# Minibinder variants against a cyanophycin synthase-like domain

The target is the cyanophycin synthase-like N-terminal domain-containing protein from Eggerthellaceae.

Target sequence: MLRLCRARRATVQTRSVIEVERLTVRPDRVVCDVVVAPGAPRCSSPLLADHIRAAFPDVPSHACVNDDGDTFGAVLERTSLPHVLEHLVISLLARAEAASARGAGDGMVFVGTTEWTDEFAGRARVEVSFTDDLVALRAFRDATHFLNDAVLTCSP

Starting binder: MRRYLYVAVPPPTIAAAMRRSGASAEDPSDYVRELEASGARAELLEVIIEGIEALLRNPRVNRFARRVLRRMLRHKRRRLRRVRRRERRR

Predicted starting complex, target first:
């Protein structure tokens, strides 16, 4: 009697909670058009916030205009995923600037805005300033990847 | 129109505020969190406003960033005035 190895079913699942539909480089900002997938969470949670604090310890202290307080930390557990993406990109840009061989350090900041462009469809626009467009494009890629992984980890 | 705006307060601005207050926080982010957690709303707003003002003096800050910073500065100054009025009334 011959025992066959159980065939592993290879299921390719591409799970994107938030997808970048377009990145446009303008002279003074990157414009990122995103969509939150139908049926996916639109907002952060306390558990997602824990993952963000661990990987991005500066993010809660970001100054932010919101209804709950004066920092992003005031809304981190209950804000839209595109808003989270904005702050993650800004954090990555700040890291890249601090690591620059020029030792910029002391005053360069990145700023951004987020708005729903079609909230019913889950579409938003994130705009972030930059000093180096290639670094900014990489930051959007890396922040999107992190956010998707973190949200999926928080969802059964 | 736009609901969410962000700026990080520059670390040297936070460090100066920490020195003035005698704070023992090791990390600028920890100091900002301590101010928020303790309900020191005016002090937090003062640190944020100082940071925005410092950034507006930086020639490397581009036109889009200046527009966002000015809008945030106006917002935070209005909030600080309201907080100070409330504190005076007790």
């Amino acid at each position: 009697m011959l025992r066959l190895c159980r065939a592993r079913r290879a299921t390719v699942q591409t799970r994107s909670v938030i997808e970048v539909e377009r990145l446009t480089v303008r002279p003074d900002r990157v414009v990122c058009d995103v969509v939150v997938a139908p049926g996916a969470p639109r907002c952060s949670s306390p558990l997602l916030a824990d993952h963000i604090r661990a990987a991005f310890p500066d993010v809660p202290s970001h100054a932010c205009v919101n209804d709950d307080g004066d920092t992003f930390g005031a809304v981190l557990e209950r804000t839209s995923l595109p808003h989270v993406l904005e702050h993650l990109v800004i954090s990555l840009l700040a890291r890249a600037e601090a690591a620059s061989a020029r030792g910029a350090g002391d005053g360069m900041v990145f700023v951004g805005t987020t708005e729903w462009t079609d909230e019913f469809a889950g579409r938003a626009r994130v705009e972030v300033s930059f000093t180096d467009d290639l670094v900014a494009l990489r930051a959007f890629r890396d922040a999107t990847h992190f956010l998707n992984d973190a949200v999926l980890t928080c969802s059964p | 129109m736009r609901r969410y705006l962000y700026v990080a307060v520059p670390p040297p601005t936070i460090a100066a505020a920490m020195r003035r207050s005698g704070a023992s926080a090791e990390d600028p982010s920890d100091y900002v969190r301590e101010l928020e957690a303790s309900g020191a709303r005016a002090e937090l707003l003062e640190v944020i406003i100082e940071g925005i003002e410092a950034l507006l003096r930086n020639p490397r800050v581009n036109r889009f960033a200046r527009r966002v910073l000015r809008r945030m500065l106006r917002h935070k100054r209005r909030r600080l005035r309201r907080v100070r009025r409330r504190e005076r009334r007790r």

All structures and effects described here are computed predictions, unverified by experiment.

## Alanine 8 to phenylalanine, isoleucine 48 to arginine, arginine 63 to lysine

Binder Ile48, in helix 3, rests against target Ala63 and Asp70, while binder Ala8 and Arg63 make only glancing contact. This mutant's binding is predicted to trail that of the start, which remains the working design. Arg48 hydrogen-bonds to the backbone of target Ser61, and binder Leu44 leaves target Thr71. Burying a charge may be costly, though the other replacements could contribute.

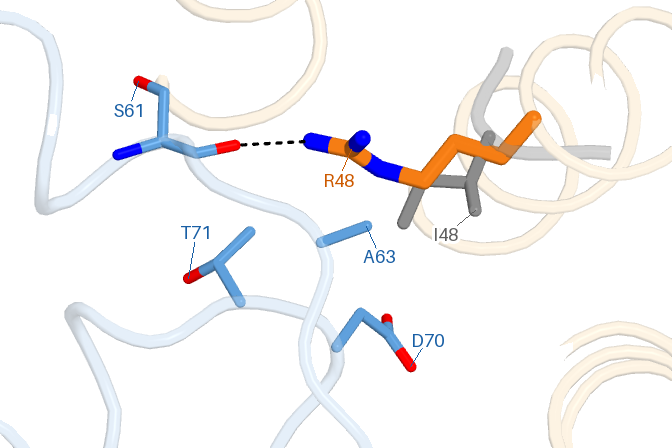
Isoleucine 48 to arginine, with the old side chain gray, the new one orange, and target Ser61, Ala63, Asp70 and Thr71 blue. Each close-up shows one of several predicted models, with close polar atoms joined by dashes; a bond that most other predictions lack is treated as absent in the text.

## Valine 9 to glycine, leucine 55 to alanine

The binder's loop residue Val9 has no stable contact, and Leu55 in helix 3 touches target Val109. Predicted affinity improves, and both replacements are kept. Ala55 still reaches Val109, while binder Arg60 gains a salt bridge to target Asp106 and binder Val61 meets target Met108. Less bulk may let that loop settle closer.

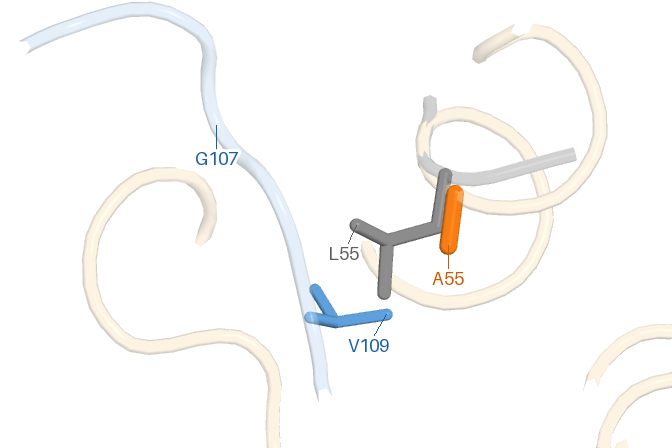
Leucine 55 to alanine, beside target Gly107 and Val109.

## Tyrosine 4 to arginine, alanine 8 to serine, arginine 20 to glutamine

On the binder's strand, Tyr4 touches target Val65 and Asn66, and Ala8 touches target Ile90. Arg20 has no partner. With these replacements, binding would probably be unchanged, and they are dropped. Arg4 and Ser8 only graze the target, so the contacts do not explain this tolerance.

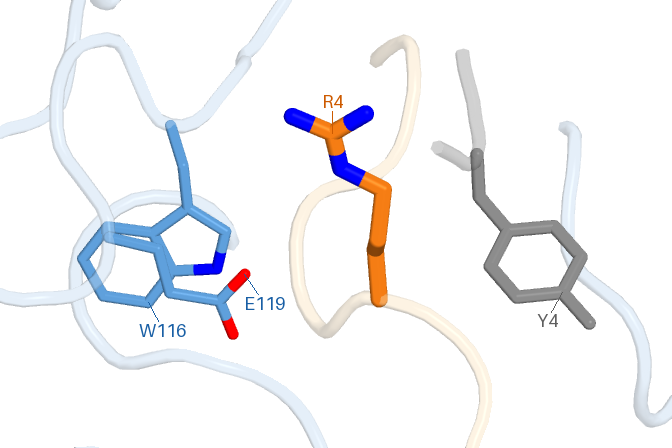
Tyrosine 4 to arginine near target Trp116 and Glu119, with the old binder overlaid on the new pose.

## Proline 11 to glutamate, proline 12 to leucine, isoleucine 14 to tyrosine

Of these binder helix 1 residues, only Pro12 touches the target, at Gly107. The predicted verdict for binding is improvement, and this mutant becomes the working design. Glu11 lies against target Gly107 and Met108, and Leu12 against target Val109. The binder's strand also shifts register, with Leu5 pairing with target Thr114 instead of Val65. Removing two prolines may free the backbone, but no replacement can be credited alone.

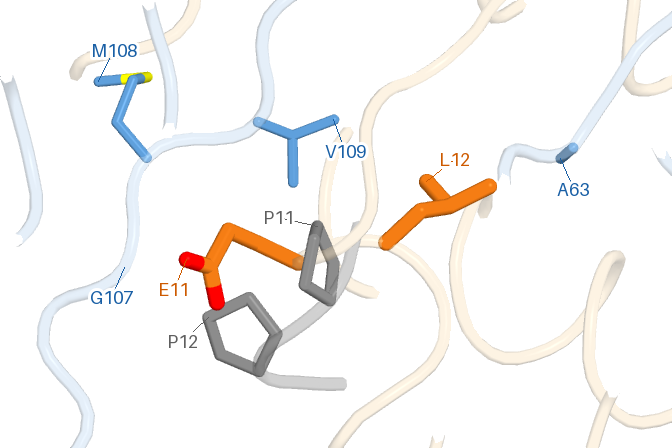
Proline 11 to glutamate and proline 12 to leucine, with target Gly107, Met108 and Val109.

## Arginine 60 to threonine, alanine 65 to leucine

Binder Arg60 forms salt bridges with target Glu97 and Asp106, and Ala65 in helix 4 grazes target Val111. Modelled binding holds steady, and the working design stands. Thr60 loses both bridges while Leu65 settles onto Val111, so loss and gain may cancel.

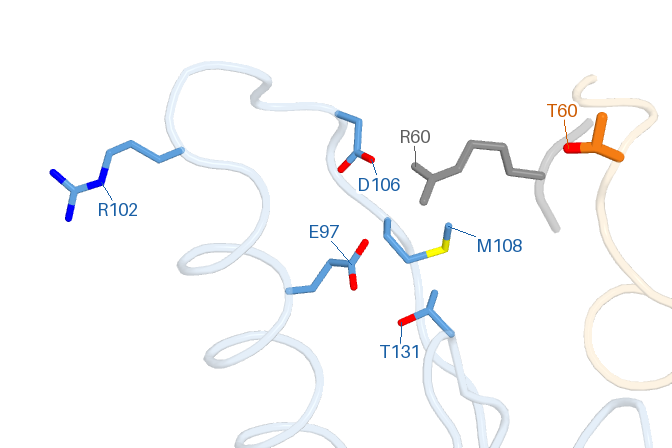
Arginine 60 to threonine, with target Glu97, Arg102, Asp106 and Met108.

## Tyrosine 4 to alanine, phenylalanine 64 to tryptophan

Binder Tyr4 now touches target Glu115. Phe64, in helix 4, sits among target Asp28, Arg29, Val111 and Glu127 to Ser129. In silico, the pair should not alter affinity, and it is not kept. Ala4 makes little contact. Trp64 extends to target Gly112 and Thr113 but loses a backbone hydrogen bond to Asp28, perhaps an even trade.

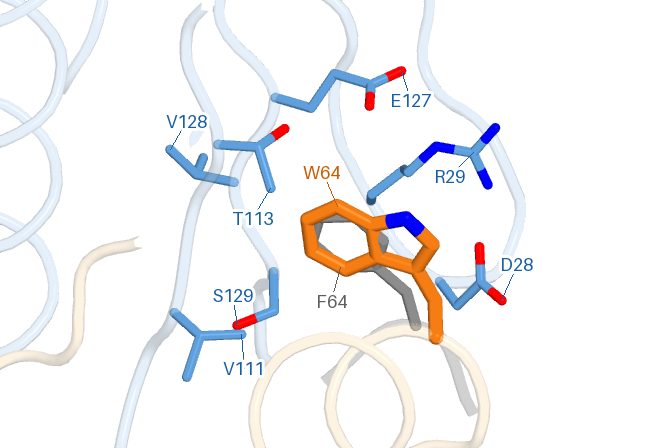
Phenylalanine 64 to tryptophan, among target Asp28, Arg29, Val111 and Thr113.

## Valine 7 to isoleucine, leucine 12 to alanine

Binder Val7 nestles against target Glu86, His87 and Ile90 and pairs with Gly112, while binder Leu12 touches target Val109. Computed binding trails that of the working design. Ile7 leaves that pocket, Ala12 loses contact, and binder Leu5 no longer pairs with target Thr114. The larger side chain or the lost leucine contact may unseat the strand.

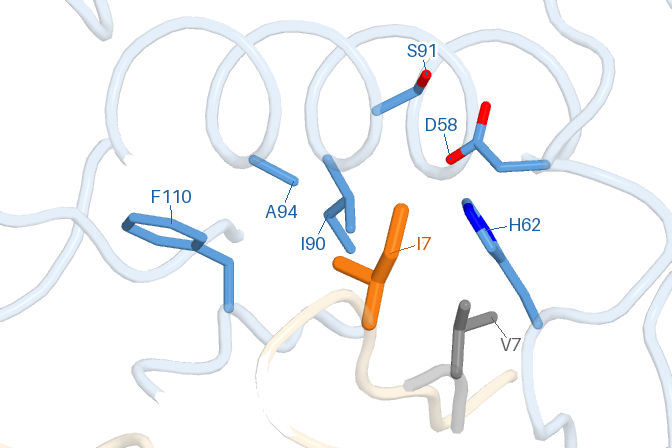
Valine 7 to isoleucine near target His62, Ile90 and Phe110, with the old binder overlaid on the new pose.

## Tyrosine 4 to arginine, phenylalanine 64 to tryptophan

Binder Tyr4 lies on target Glu115, and Phe64 fills the site around target Val111. Expected affinity holds steady, and neither replacement is retained. Arg4 forms a salt bridge with Glu115 and Trp64 again covers more surface. An exposed ion pair may add little because water competes for both charges.

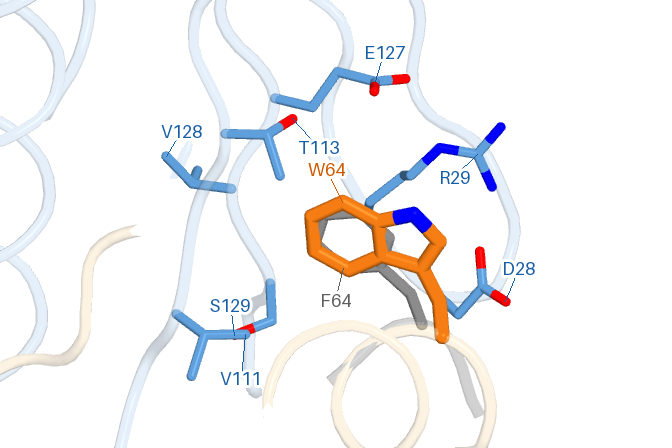
Phenylalanine 64 to tryptophan, with target Val111, Thr113 and Glu127 to Ser129.

## Tyrosine 6 to serine, glycine 9 to tyrosine

Binder Tyr6 pairs with target Val65 and touches Thr113, while binder Gly9 pairs with target Phe110. If both were replaced, binding would probably be unaffected, so the working design stays. The strand returns to its starting register, with Ser6 hydrogen-bonding to target Glu86, His87 and Gly112. Tyr9 touches target Ala63 but gives up the Phe110 pairing, possibly offsetting those bonds.

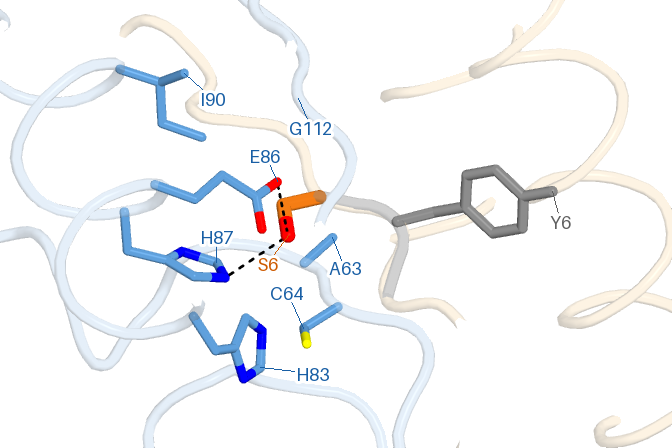
Tyrosine 6 to serine, with target Glu86, His87 and Gly112.

## Tyrosine 6 to serine, proline 10 to leucine

Binder Tyr6 again starts beside target Val65, and the loop residue Pro10 rests on target Asp58, His62 and Ala94. Predicted binding improves, and both replacements join the working design. Ser6 makes the same bonds in the restored register, while Leu10 only brushes the target. Serine seems to suit this polar site, but the previous mutant suggests that the gain depends on the accompanying loop replacement.

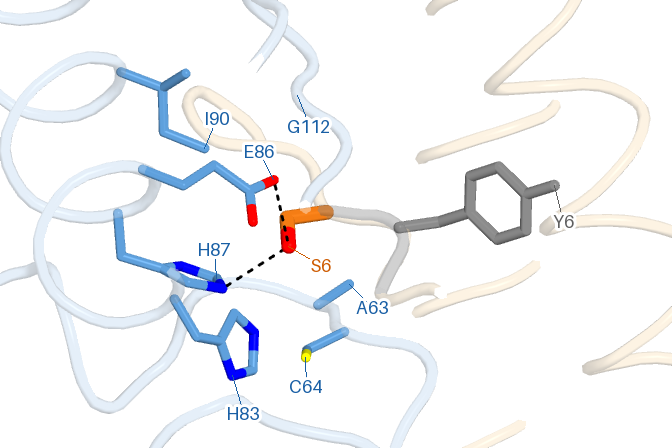
Tyrosine 6 to serine, among target His83, Glu86, His87 and Ile90.

## Asparagine 58 to valine, arginine 63 to valine

The binder's loop residue Asn58 hydrogen-bonds to the backbone of target Asp106, and Arg63 skims target Asp28. The computed verdict is no change in binding, and the mutant is set aside. Val58 lies against target Asp106, Gly107 and Met108, which may compensate for the lost bond.

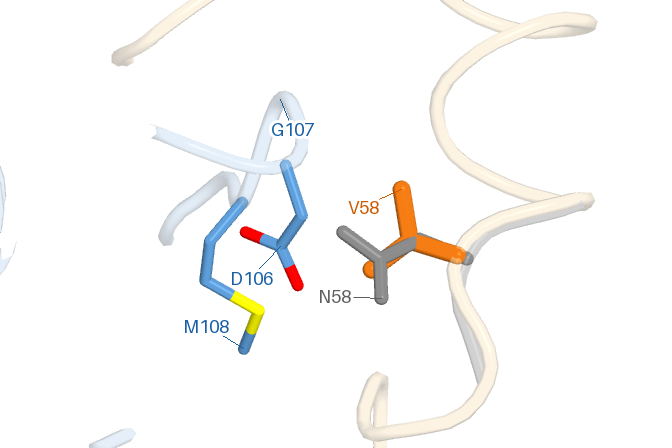
Asparagine 58 to valine, beside target Asp106, Gly107 and Met108.

## Arginine 60 to tyrosine, lysine 76 to methionine, arginine 79 to lysine

Binder Arg60 bridges to target Glu97 and Asp106, while Lys76 and Arg79 in helix 4 bridge to target Asp70. Modelled binding stays level with the working design, which is retained. Tyr60 makes little contact and Met76 moves onto target Val65. Lys79 keeps its Asp70 bridge and binder Arg41 adds another, perhaps covering the losses.

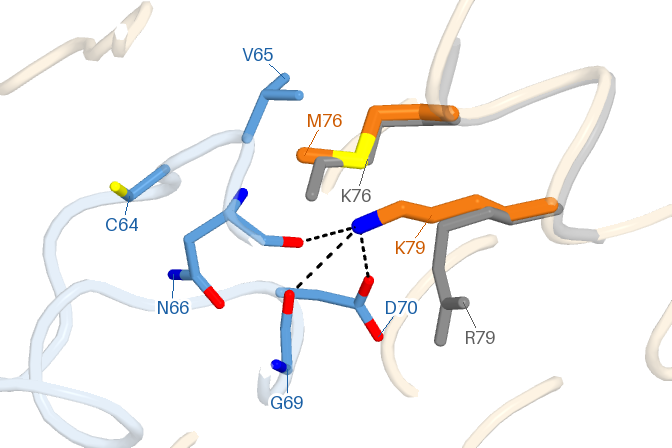
Lysine 76 to methionine and arginine 79 to lysine, with target Val65, Asn66, Gly69 and Asp70.

## Tyrosine 4 to glutamate, alanine 55 to glutamate

Binder Tyr4 now touches target Asn66, His83 and Thr114, and Ala55 touches target Val109. In silico, these replacements should lower affinity. Glu4 loses Asn66, Glu55 sits against the nonpolar Val109, and binder Arg60 loses its bridge to target Glu97. Added negative charge may suit neither that nonpolar patch nor the target's nearby acidic residues.

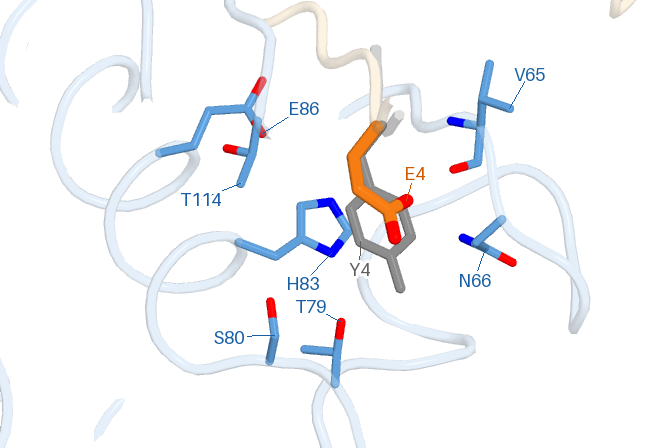
Tyrosine 4 to glutamate, with target Asn66, His83, Glu86 and Thr114.

## Arginine 3 to valine, alanine 8 to leucine

Binder Arg3, just before the strand, bridges to target Glu115, and Ala8 fits against target His62 and Ile90. Binding is predicted to fall behind that of the working design. Val3 loses the salt bridge, while Leu8 additionally reaches target Ala94. Either the missing charge or crowding at position 8 could be responsible.

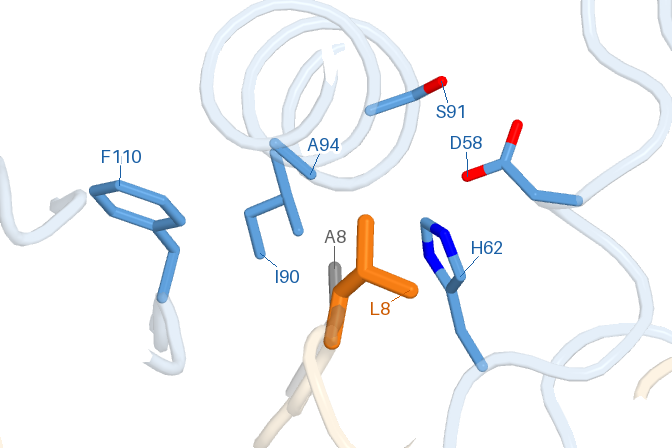
Alanine 8 to leucine, with target His62, Ile90 and Ala94.

## Serine 29 to glutamine, phenylalanine 64 to tryptophan

Binder Ser29, in helix 2, hydrogen-bonds to target Ser61, and Phe64 occupies its site by target Val111. Predicted affinity holds steady, and the pair is dropped. Gln29 trades its bond for contact with target Asp58 and Ser61, and Trp64 adds target Thr113. Phenylalanine appears to fill this site adequately.

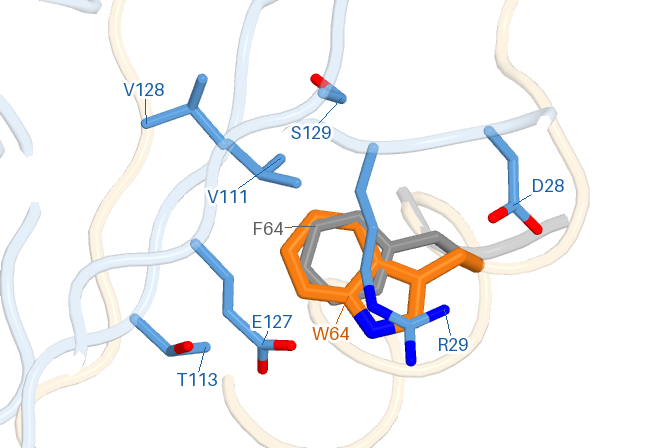
Phenylalanine 64 to tryptophan, with target Asp28, Val111, Thr113 and Ser129.

## Valine 7 to asparagine, tyrosine 14 to methionine, arginine 33 to lysine

Binder Val7 pairs with target Ala63 and touches Val109. Binder Tyr14 hydrogen-bonds to target Ser61, and Arg33 in helix 2 rests on target Pro60. With these replacements, binding would probably be severely compromised. Asn7 keeps its pairing but puts an amide against the nonpolar target Val111. Met14 and Lys33 lose contact, and binder Glu36 loses its bonds to the backbone of target Asp70 and Thr71. Polar burial and this loosening may compound each other.

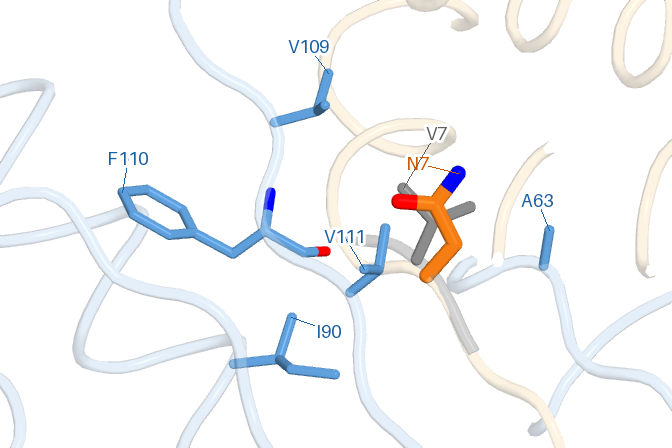
Valine 7 to asparagine, with target Ala63, Val109 and Val111.

## Methionine 1 to valine, alanine 8 to asparagine, arginine 33 to asparagine

Binder Met1 lies along target Val65 to Asp67, Ala8 against target His62 and Ile90, and Arg33 on target Pro60. The expected verdict is unchanged binding, and none is carried forward. Val1 loses Val65, Asn8 adds hydrogen bonds to target Asp58, His62 and Ile90, and Asn33 bonds to target Ser61. These bonds may merely repay the cost of shedding water.

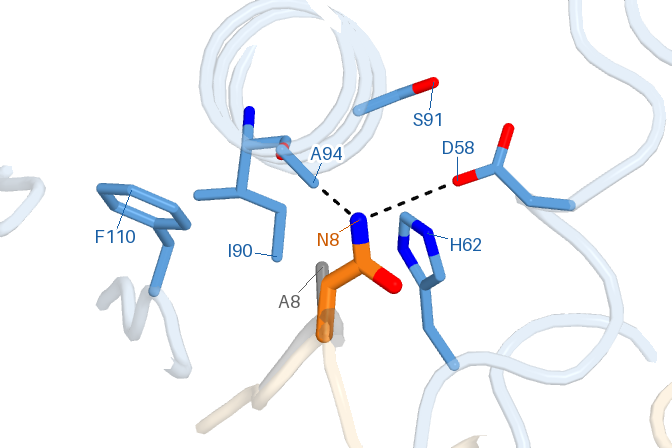
Alanine 8 to asparagine, with target Asp58, His62 and Ile90.

## Tyrosine 4 to threonine, asparagine 62 to lysine

Binder Tyr4 pairs with target Thr114, and the loop residue Asn62 hydrogen-bonds to target Asp28. In silico, affinity should not change, and the working design stands. Thr4 keeps the pairing and bonds to target Glu86, while Lys62 touches Asp28 without bonding. The backbone at position 4 may matter more than its ring.

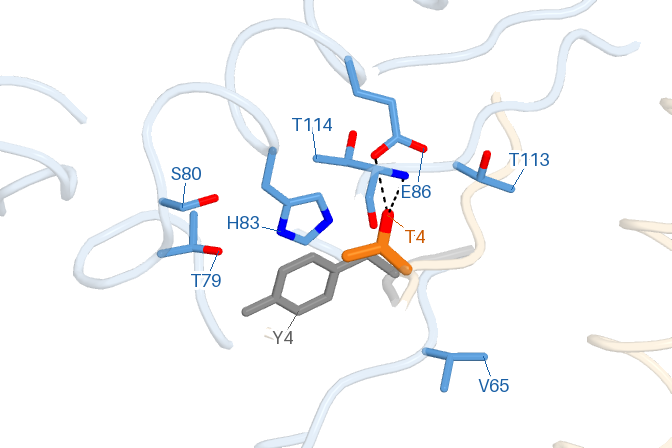
Tyrosine 4 to threonine, with target His83, Glu86 and Thr114.

## The overall best design and what the target wants

The best design carries Gly9, Ala55, Glu11, Leu12, Tyr14, Ser6 and Leu10, and is predicted to bind far better than the start.

Final binder: MRRYLSVAGLELTYAAAMRRSGASAEDPSDYVRELEASGARAELLEVIIEGIEAALRNPRVNRFARRVLRRMLRHKRRRLRRVRRRERRR

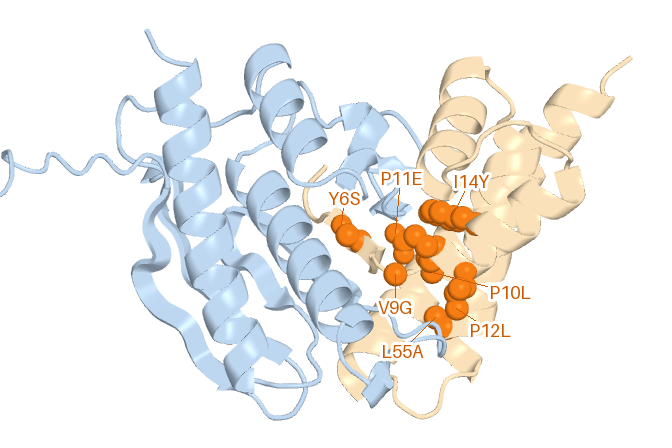
The final complex, with the target pale blue, the binder pale orange and side chains that differ from the start as orange spheres.

The predictions favor a binder strand whose residues 4 to 8 pair in turn with target Thr114, Val65, Gly112, Ala63 and Phe110. Along it, they favor nonpolar Leu5 and Val7, a small polar Ser6 facing target Glu86 and His87, and a compact residue at 8. Nearby, binder Arg3 meets target Glu115, Tyr14 meets target Ser61, and positions 10 to 12 are free of proline.

On the binder's helices, the models favor an aromatic residue at 64, nonpolar Ile48, a small residue at 55 and positive charge near target Asp70. Tryptophan at 64 brings no evident gain, and binder positions 4, 58 and 60 tolerate some variety.

The predictions argue against asparagine or isoleucine at binder position 7, bulky nonpolar residues at 8, arginine at 48, glutamate at 4 or 55, and losing Arg3. Each was tested only alongside other replacements, so these cautions remain inferences.